The starting design, an antibody Fv, sat on the helical face of a helix-turn-helix protein from Actinomycetota, bound mainly through its heavy chain. All structures and outcomes here come from a structural model, so they are plausible predictions that no experiment has checked.

Target: MDSSSSVSIGLRIASMRGFRRLTQEQLGGMVGVTKQTVSGWEHGKRTPDSDMLAKICRALDCSADYIIGLSDTPNGHFAGRA

Starting design: VH: QVQLQESGPGLVKPSETLSLTCTVSGGSISSFNSSWGWIRQPPGKGLEWIGSIIFIGITQYNPSLKSRVTISVDTSKNQFSLKMNSMTAADTAVYYCARIGLIRGKLGDDLSFGAIVYWGQGTLVTVSS VL: QSALTQPPSVSGAPGQRVAISCTGSSAYFRGEIIVHWYQQLPRTAPKLLIYGSNNRPSGVPDRFSGSQSGTSASLVITGLQPEDEADYFCQSTGSRGVKDVFGTGTKVTVL

This is the structural model for those sequences.
């Protein structure tokens, strides 16, 4: 359905987690899931629901728009980024 | 192959502000697998991470320096920069800009985050009257 | 009290094996440490040597290897060469916060 961006939700989670210097286990602990669940999100094997997405964005201290790719759309503040 | 080039003054007066720019070539600063950072090394001493930025403008700073450091990015010029206020003799160092890894090609492992994949050649900044 | 402690120096003859430890303070680290290693040749910028405790970037000879156990890591150089004479730094991130830290540094001398 969505994903007009070439960058998946999983990749965006992994990128922000790396920037925040959190292991998958640490992020999992912050949002109440296992390391394996975080790995599943990042590899695209599982998709967080909206409640979990809110927890992830709070844990990573970033906007949901960035994580779901709306910030990279032509209508976002980052539109036209090369 | 990505290359990084520091530019800015080599001499700064005490209490003045240091301003350095890093120009990225051979790759785009707008990358989800990298962040961009500044590291310094006083002569004959060890390395100190100053801070880093991702291309959408989110920063992370060394807490001991945070009060006087600003890192910014200009994606249109493929550049990022460092400003450090209130310079003293203790800030005399070689300043490196750097590409810092977030993801290593494959998702879901912690192996590469924080690794400084590419370093600039460094620029000596001396704080002296 | 450094967050990452390394021996100040190690030495070996050409062809020998040397090892450099990098020990994380228990006050700063909990659980397994992930460590990156840098080689700094005299008067040059550091260069990434090992990342993620035991991975070599392209162009790094296989005589350099790393390992990790708990809050300690080790860089091993086998077949020591004169050009390996340099300073070596480990780097990691603490369990909390986002401060990247470098080890205290180790000078390798080739006898």
């Amino acid at each position: 359905m969505d994903s007009s961006s070439s960058v998946s939700i999983g990749l965006r989670i992994a990128s922000m987690r790396g920037f925040r210097r959190l292991t998958q286990e640490q992020l999992g602990g912050m949002v109440g899931v296992t390391k394996q669940t975080v790995s599943g999100w990042e590899h695209g094997k599982r998709t967080p629901d909206s409640d979990m997405l809110a927890k992830i964005c709070r844990a990573l201290d970033c906007s949901a728009d960035y994580i779901i790719g709306l910030s990279d759309t032509p209508n976002g503040h980052f539109a036209g980024r090369a | 192959q990505v290359q990084l080039q520091e530019s800015g003054p080599g001499l700064v007066k005490p209490s003045e502000t240091l301003s350095l720019t890093c120009t990225v070539s051979g790759g785009s600063i707008s990358s989800f697998n990298s962040s961009w950072g500044w590291i310094r090394q006083p002569p004959g001493k060890g390395l100190e991470w100053i801070g880093s930025i991702i291309f959408i403008g989110i920063t992370q700073y060394n807490p001991s320096l945070k009060s006087r450091v600003t890192i910014s990015v200009d994606t249109s010029k493929n550049q990022f920069s460092l400003k450090m206020n209130s310079m003293t003799a203790a800030d005399t160092a070689v300043y490196y800009c750097a590409r810092i890894g977030l993801i290593r090609g494959k998702l879901g492992d912690d192996l590469s985050f924080g690794a400084i994949v590419y370093w600039g050649q460094g620029t000596l900044v001396t704080v002296s009257s | 009290q450094s967050a990452l402690t390394q021996p100040p120096s190690v030495s070996g003859a050409p062809g020998q094996r040397v090892a450099i430890s990098c020990t994380g303070s228990s006050a700063y680290f909990r659980g397994e440490i992930i460590v990156h290693w840098y080689q700094q040749l005299p008067r040059t910028a550091p260069k990434l040597l090992i990342y993620g405790s035991n991975n070599r970037p392209s162009g790094v000879p296989d005589r350099f290897s790393g390992s990790q156990s708990g809050t300690s890591a080790s860089l091993v150089i086998t077949g020591l060469q004169p050009e390996d004479e340099a300073d070596y730094f480990c780097q990691s991130t603490g369990s909390r916060g986002v401060k990247d830290v470098f080890g205290t540094g180790t000078k390798v001398t080739v006898l």

H: and L: mark heavy- and light-chain residues, numbered sequentially along each chain rather than by an antibody scheme. Unprefixed residues belong to the target.

H:S35, H:I54, H:I58, H:Q60 and H:L102 surrounded F19, while H:F32 and H:I56 lay against Y66. From CDR-H3, H:I103 covered L11, A14 and S15, and the H:L107 backbone hydrogen-bonded to H43. H:D110 and L:D100 formed salt bridges with R17 and R21, respectively.

Trial 1, H:L102M/H:D110N/L:D100S, changed the leucine lying on S15 and F19 and the aspartates paired with R17 and R21. Predicted affinity was much lower, and the model could not place the antibody reliably. Neutral side chains cannot offset arginine's charge, so the lost salt bridges were a likely cause, though the methionine may have contributed.

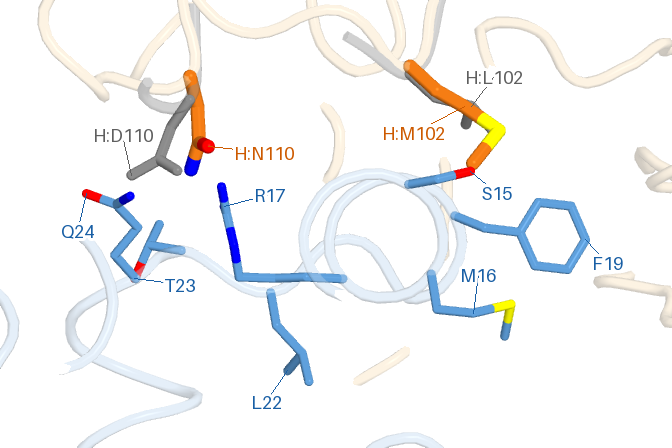
H:D110N and H:L102M overlaid on the earlier pose near S15, R17 and F19, with old side chains gray, new ones orange and target residues blue. Dashes in these pictures mark polar contacts in a single prediction; the discussion ignores those that don't recur across predictions.

Trial 2, H:S52R/H:I53Q/H:I56N, replaced two CDR-H2 residues that grazed F19 and the isoleucine resting on Y66. The variant was a far poorer predicted binder, with no dependable pose. Polar and charged groups probably suited these aromatic surroundings badly.

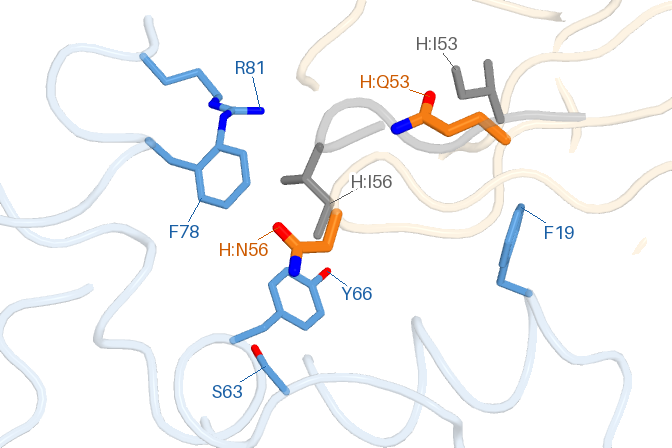
H:I56N and H:I53Q overlaid on the earlier pose near F19 and Y66.

In trial 3, H:I56R/H:Q60R/L:D100S altered contacts with Y66, F19 and R21, respectively. It was predicted to bind much more weakly, and its placement was uncertain. Each mutation made the antibody more positive, plausibly a liability against a site lined with arginines.

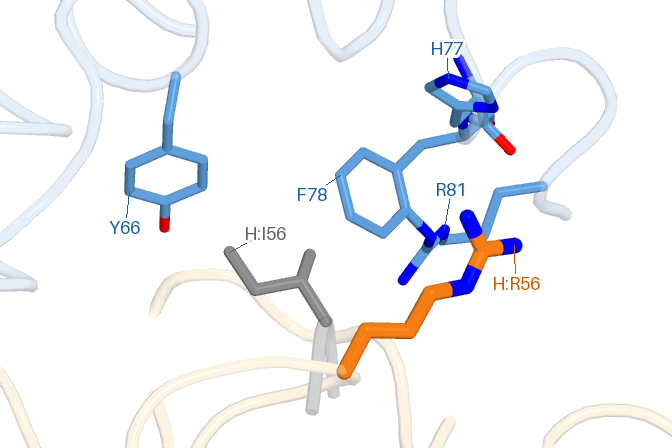
H:I56R overlaid on the earlier pose near Y66, F78 and R81.

Trial 4 introduced H:S30L/H:I53L/H:I56L, at residues that brushed A82, brushed F19 and packed against Y66. The set was predicted to be strongly deleterious, leaving no trustworthy complex. Since the isoleucine swaps preserved hydrophobicity, side-chain shape may have mattered, although H:S30L could also have been responsible.

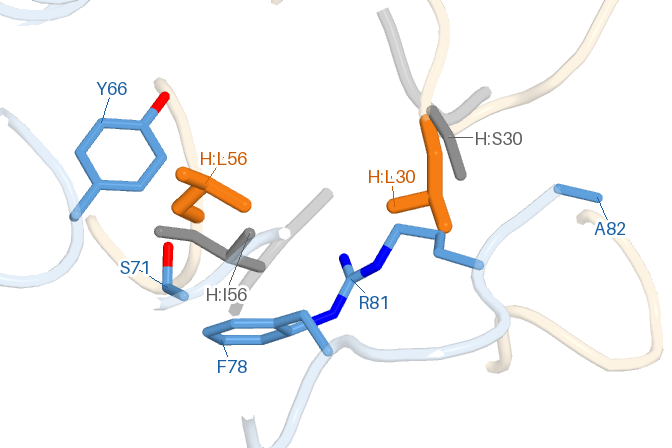
H:I56L and H:S30L overlaid on the earlier pose near Y66 and A82.

Trial 5 was H:F32V/H:F55Y/L:V98R. H:F32 had touched V7, R12 and Y66, H:F55 had no stable contact, and L:V98 only skimmed R20. The variant was predicted to bind more tightly and became the working design. H:V32 packed against L11 and kept the backbone hydrogen bond to S15, H:Y55 reached D72, and L:R98 made no lasting contact. A tyrosine hydroxyl suits a carboxylate, and a smaller residue may have fitted better beside L11, but the contributions could not be separated.

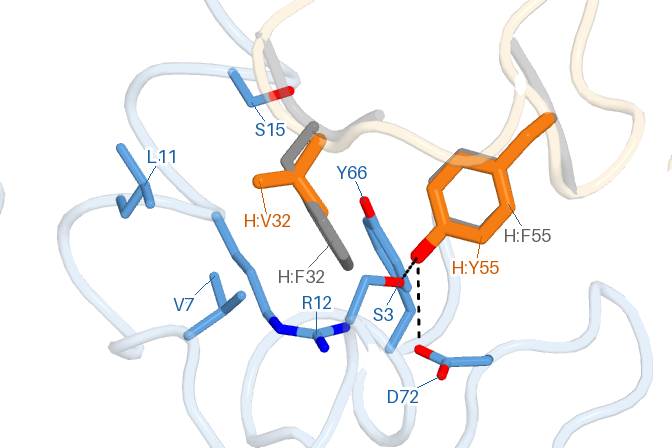
H:F32V and H:F55Y with L11, S15, Y66 and D72.

Trial 6 made H:Q60S/H:S112L/L:T93W. In the working design, H:Q60 touched F19 and hydrogen-bonded to R20, H:S112 had no steady partner, and L:T93 lay against R21. Predicted affinity was higher, and all three mutations were carried forward. H:S60 still met F19 but without the R20 bond, H:L112 remained out of contact, and L:W93 packed on R21. An indole offers arginine a broad surface and a possible cation–π interaction, which may explain part of the gain.

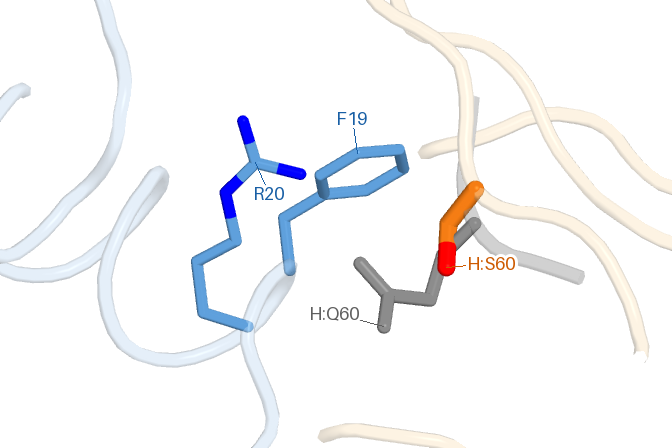
H:Q60S with F19 and R20.

Trial 7, H:L102F/H:F113E/L:D100N, changed the leucine on S15 and F19, the phenylalanine covering G18, R21 and L22, and the aspartate paired with R21. These mutations were expected to reduce affinity sharply, and no reliable pose emerged. R21 stood to lose both its aromatic cover and its established charge partner, and the new glutamate apparently did not compensate.

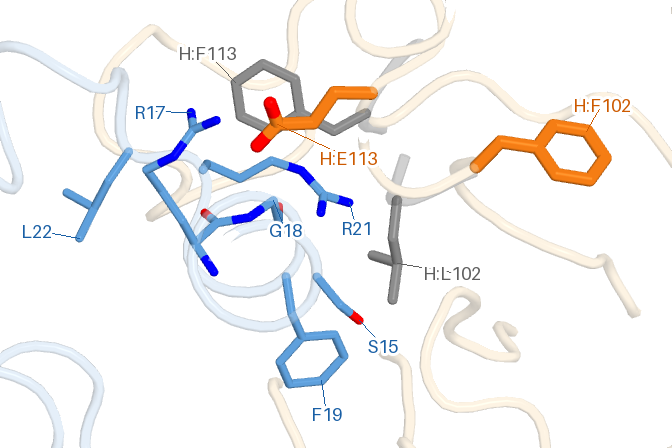
H:F113E and H:L102F overlaid on the earlier pose near G18, F19, R21 and L22.

In trial 8, H:I58S/H:K106D/H:G114W replaced an isoleucine now against M16 and C62, a lysine without steady contacts, and a glycine at the edge of R21. Predicted affinity fell steeply, with the binding mode unresolved. Serine may have left the sulfur-containing patch uncovered, or tryptophan may have distorted CDR-H3.

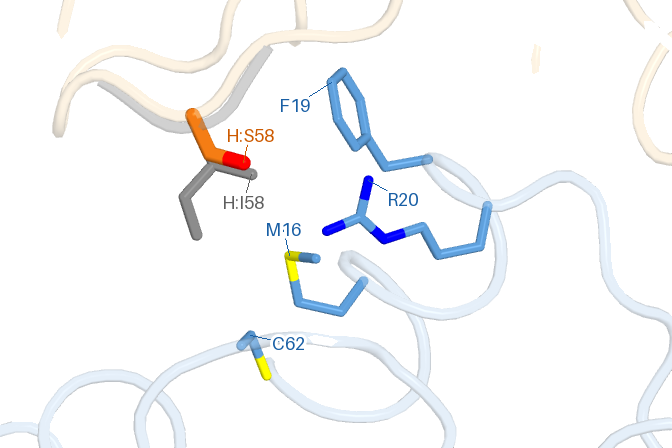
H:I58S overlaid on the earlier pose near M16 and C62.

Trial 9, H:I56V/H:L102Y/H:F113V, involved the residues on Y66, on S15 and F19, and on G18, R21 and L22. The result was a much poorer predicted binder that the model could not dock with confidence. The valines may have underfilled their sites, while tyrosine may have crowded the helix.

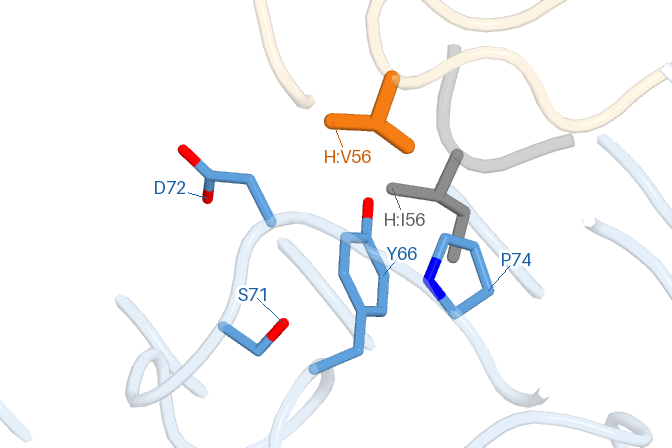
H:I56V with Y66, D72 and P74.

Trial 10 applied H:S30I/H:S31T/H:N33T to CDR-H1 residues that had no persistent target contact. The combination was predicted to be beneficial and became the working design. The new residues made no steady contacts either, so contacts did not explain the gain. Their β-branched side chains might have steadied the loop around H:V32.

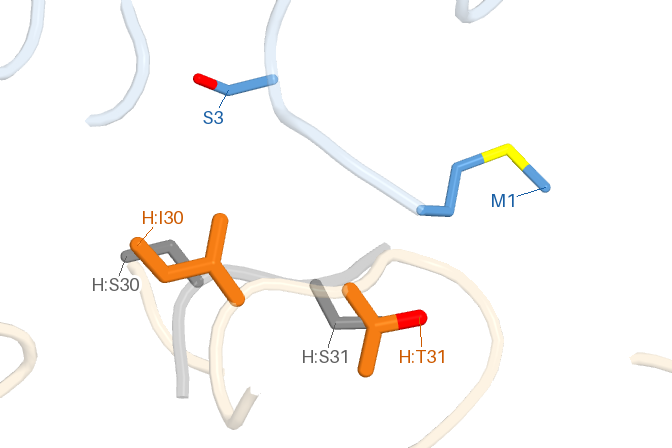
H:S30I and H:S31T near M1 and S3.

Trial 11 was H:T33W/H:I53M/H:G57F, at one residue out of contact and two that just reached F19 and P74. It was predicted to bind far more weakly, without a credible pose. Large rings in place of threonine and glycine could have disturbed the loops.

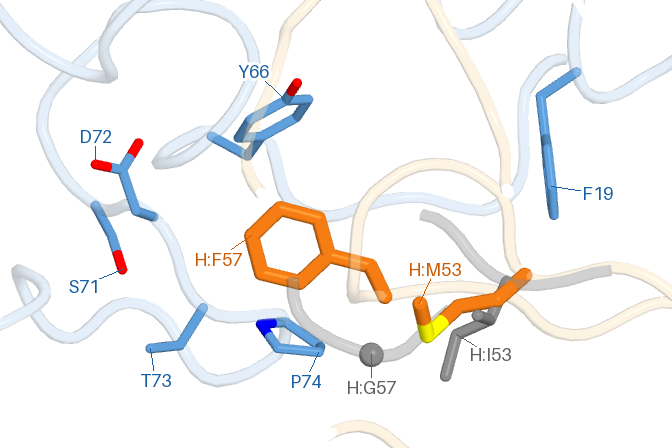
H:G57F and H:I53M overlaid on the earlier pose near F19 and P74.

Trial 12, H:I30S/H:T31S/H:V32F, restored three starting residues. Of those replaced, only H:V32 held the target, at V7, L11 and S15. Predicted affinity was lower. H:F32 packed on L11, R12 and Y66 and kept the S15 bond, but H:L107 lost its hydrogen bond to H43. The larger ring may have shifted the fit, though the serines were not tested apart from it.

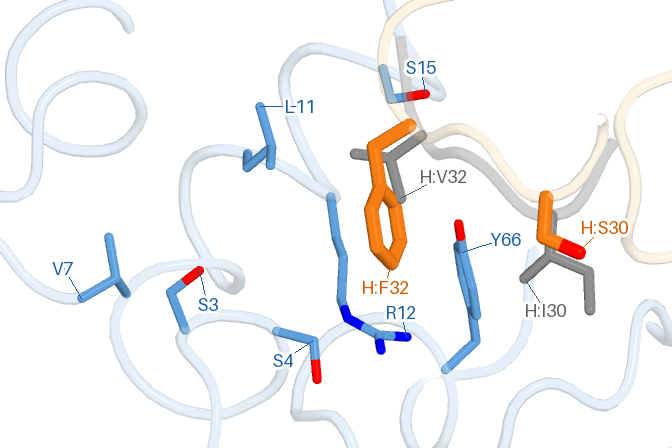
H:V32F and H:I30S with V7, L11, R12 and Y66.

In trial 13, H:S35A/H:I54L/L:Y28D changed two residues against F19 and a light-chain tyrosine with no stable contact. The set was predicted to be roughly neutral and was not kept. H:A35 and H:L54 both retained F19, and the leucine added M16, while the H:V32 contact with L11 and the H:L107 bond to H43 disappeared. Gains and losses may have cancelled.

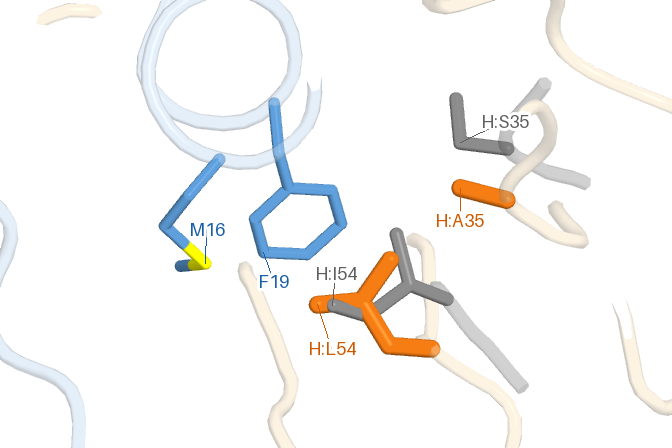
H:I54L and H:S35A with M16 and F19.

Trial 14, H:V32Q/H:S52W/H:T59Y, replaced the valine on V7 and L11 and two small residues bordering F19, with H:T59 also near R20. It was expected to reduce affinity greatly, and the pose was uncertain. Glutamine may have matched the aliphatic patch poorly, and the aromatics may have lacked room.

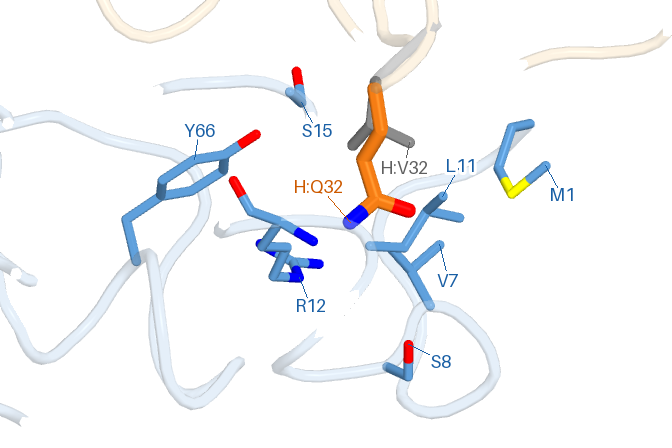
H:V32Q overlaid on the earlier pose near V7, L11 and S15.

Trial 15 made H:I53V/H:I56W/H:D110Q. H:I53 had grazed F19, H:I56 covered Y66, D72 and T73, and H:D110 paired with R17 and touched T23. The variant was a poorer predicted binder. H:V53 still grazed F19, H:W56 spread over D65, Y66, S71, D72 and P74, and H:I54 and H:I103 gained Y66 and S15, respectively. However, H:Q110 disengaged, and the hydrogen bonds to D72 and H43 were lost. Broader packing apparently did not repay the missing polar interactions.

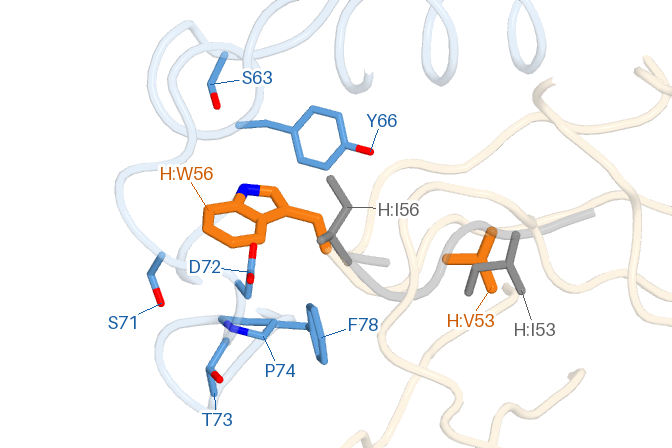
H:I56W and H:I53V with Y66, S71, D72 and P74.

Trial 16, H:S35K/H:S60R/H:K106E, changed two serines flanking F19 and a lysine with no regular partner. Predicted affinity was far lower, and no convincing complex formed. Long cationic side chains probably fitted badly around F19, with R20 close by.

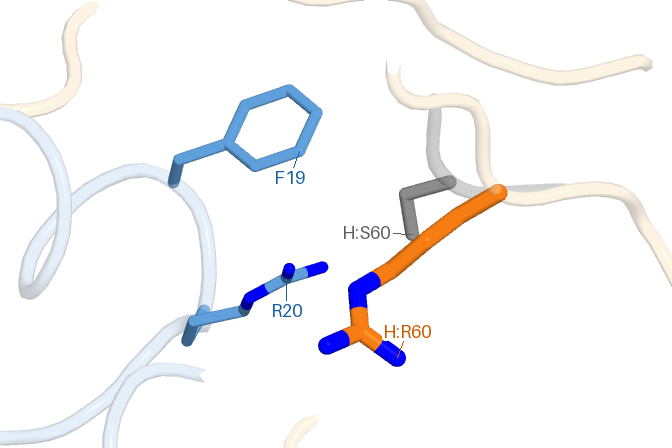
H:S60R overlaid on the earlier pose near F19 and R20.

Trial 17 was H:Y55L/H:L102H/H:L107H. H:Y55 had packed on Y66 and hydrogen-bonded to D72, H:L102 lay on S15 and F19, and H:L107 held H43. The mutations were predicted to be strongly deleterious. The pose shifted, and although H:H102 hydrogen-bonded to S15 and touched G18 and F19, H:L55 and H:H107 lost steady contact. New central bonds seemingly could not replace the anchors at either edge.

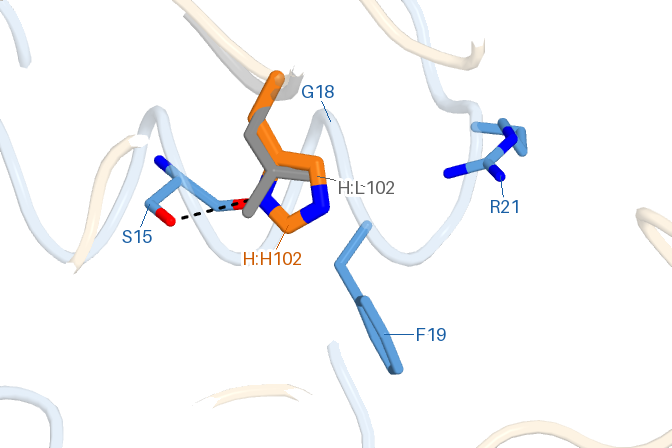
H:L102H with S15, G18 and F19.

Trial 18, H:Y55W/H:G57W/H:F113I, replaced the tyrosine on Y66 and D72, the glycine near P74 and the phenylalanine over G18, R21 and L22. It was predicted to bind more weakly. H:W55 touched S4 and D72 without the hydrogen bond, H:W57 found no stable partner, and H:I113 no longer reached L22. H:V32 and H:I103 both left L11. These losses probably outweighed new packing on G18 and F19 and a bond from L:W93 to the R21 backbone.

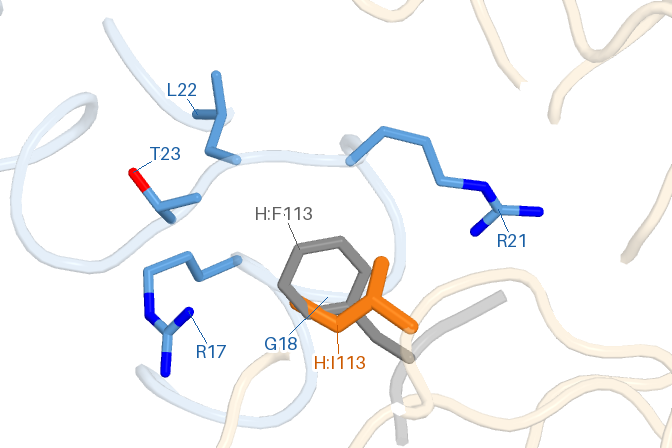
H:F113I with G18, R21 and L22.

The best design was that of trial 10, carrying H:S30I/H:S31T/H:F32V/H:N33T/H:F55Y/H:Q60S/H:S112L/L:T93W/L:V98R. It was predicted to bind much more tightly than the start, with a confidently modelled interface.

Final design: VH: QVQLQESGPGLVKPSETLSLTCTVSGGSIITVTSSWGWIRQPPGKGLEWIGSIIYIGITSYNPSLKSRVTISVDTSKNQFSLKMNSMTAADTAVYYCARIGLIRGKLGDDLLFGAIVYWGQGTLVTVSS VL: QSALTQPPSVSGAPGQRVAISCTGSSAYFRGEIIVHWYQQLPRTAPKLLIYGSNNRPSGVPDRFSGSQSGTSASLVITGLQPEDEADYFCQSWGSRGRKDVFGTGTKVTVL

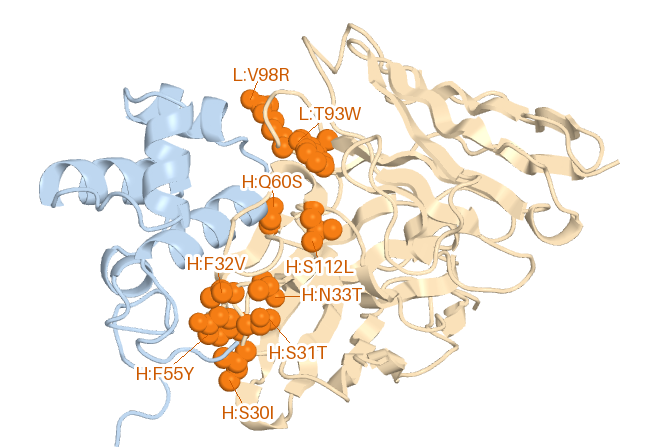
The final complex, with the target pale blue, the binder pale orange and side chains that differ from the start as orange spheres.

Because mutations always came in groups, preferences at single positions remained inferences. The predictions favored small or aliphatic side chains around F19 and M16, at H:S35, H:I54, H:I58, H:S60 and H:L102, with H:V32 and H:I103 covering L11. They favored acidic partners for the arginines, H:D110 for R17 and L:D100 for R21, with the rings of H:F113 and L:W93 also against R21. At the edges, they favored H:Y55 bonding to D72, H:I56 on Y66 and H:L107 holding H43, along with β-branched residues in CDR-H1. The changes to avoid, on these predictions, were neutralizing either aspartate, adding positive charge or bulk around F19, replacing loop glycines with large rings, and trading established hydrogen bonds for wider packing.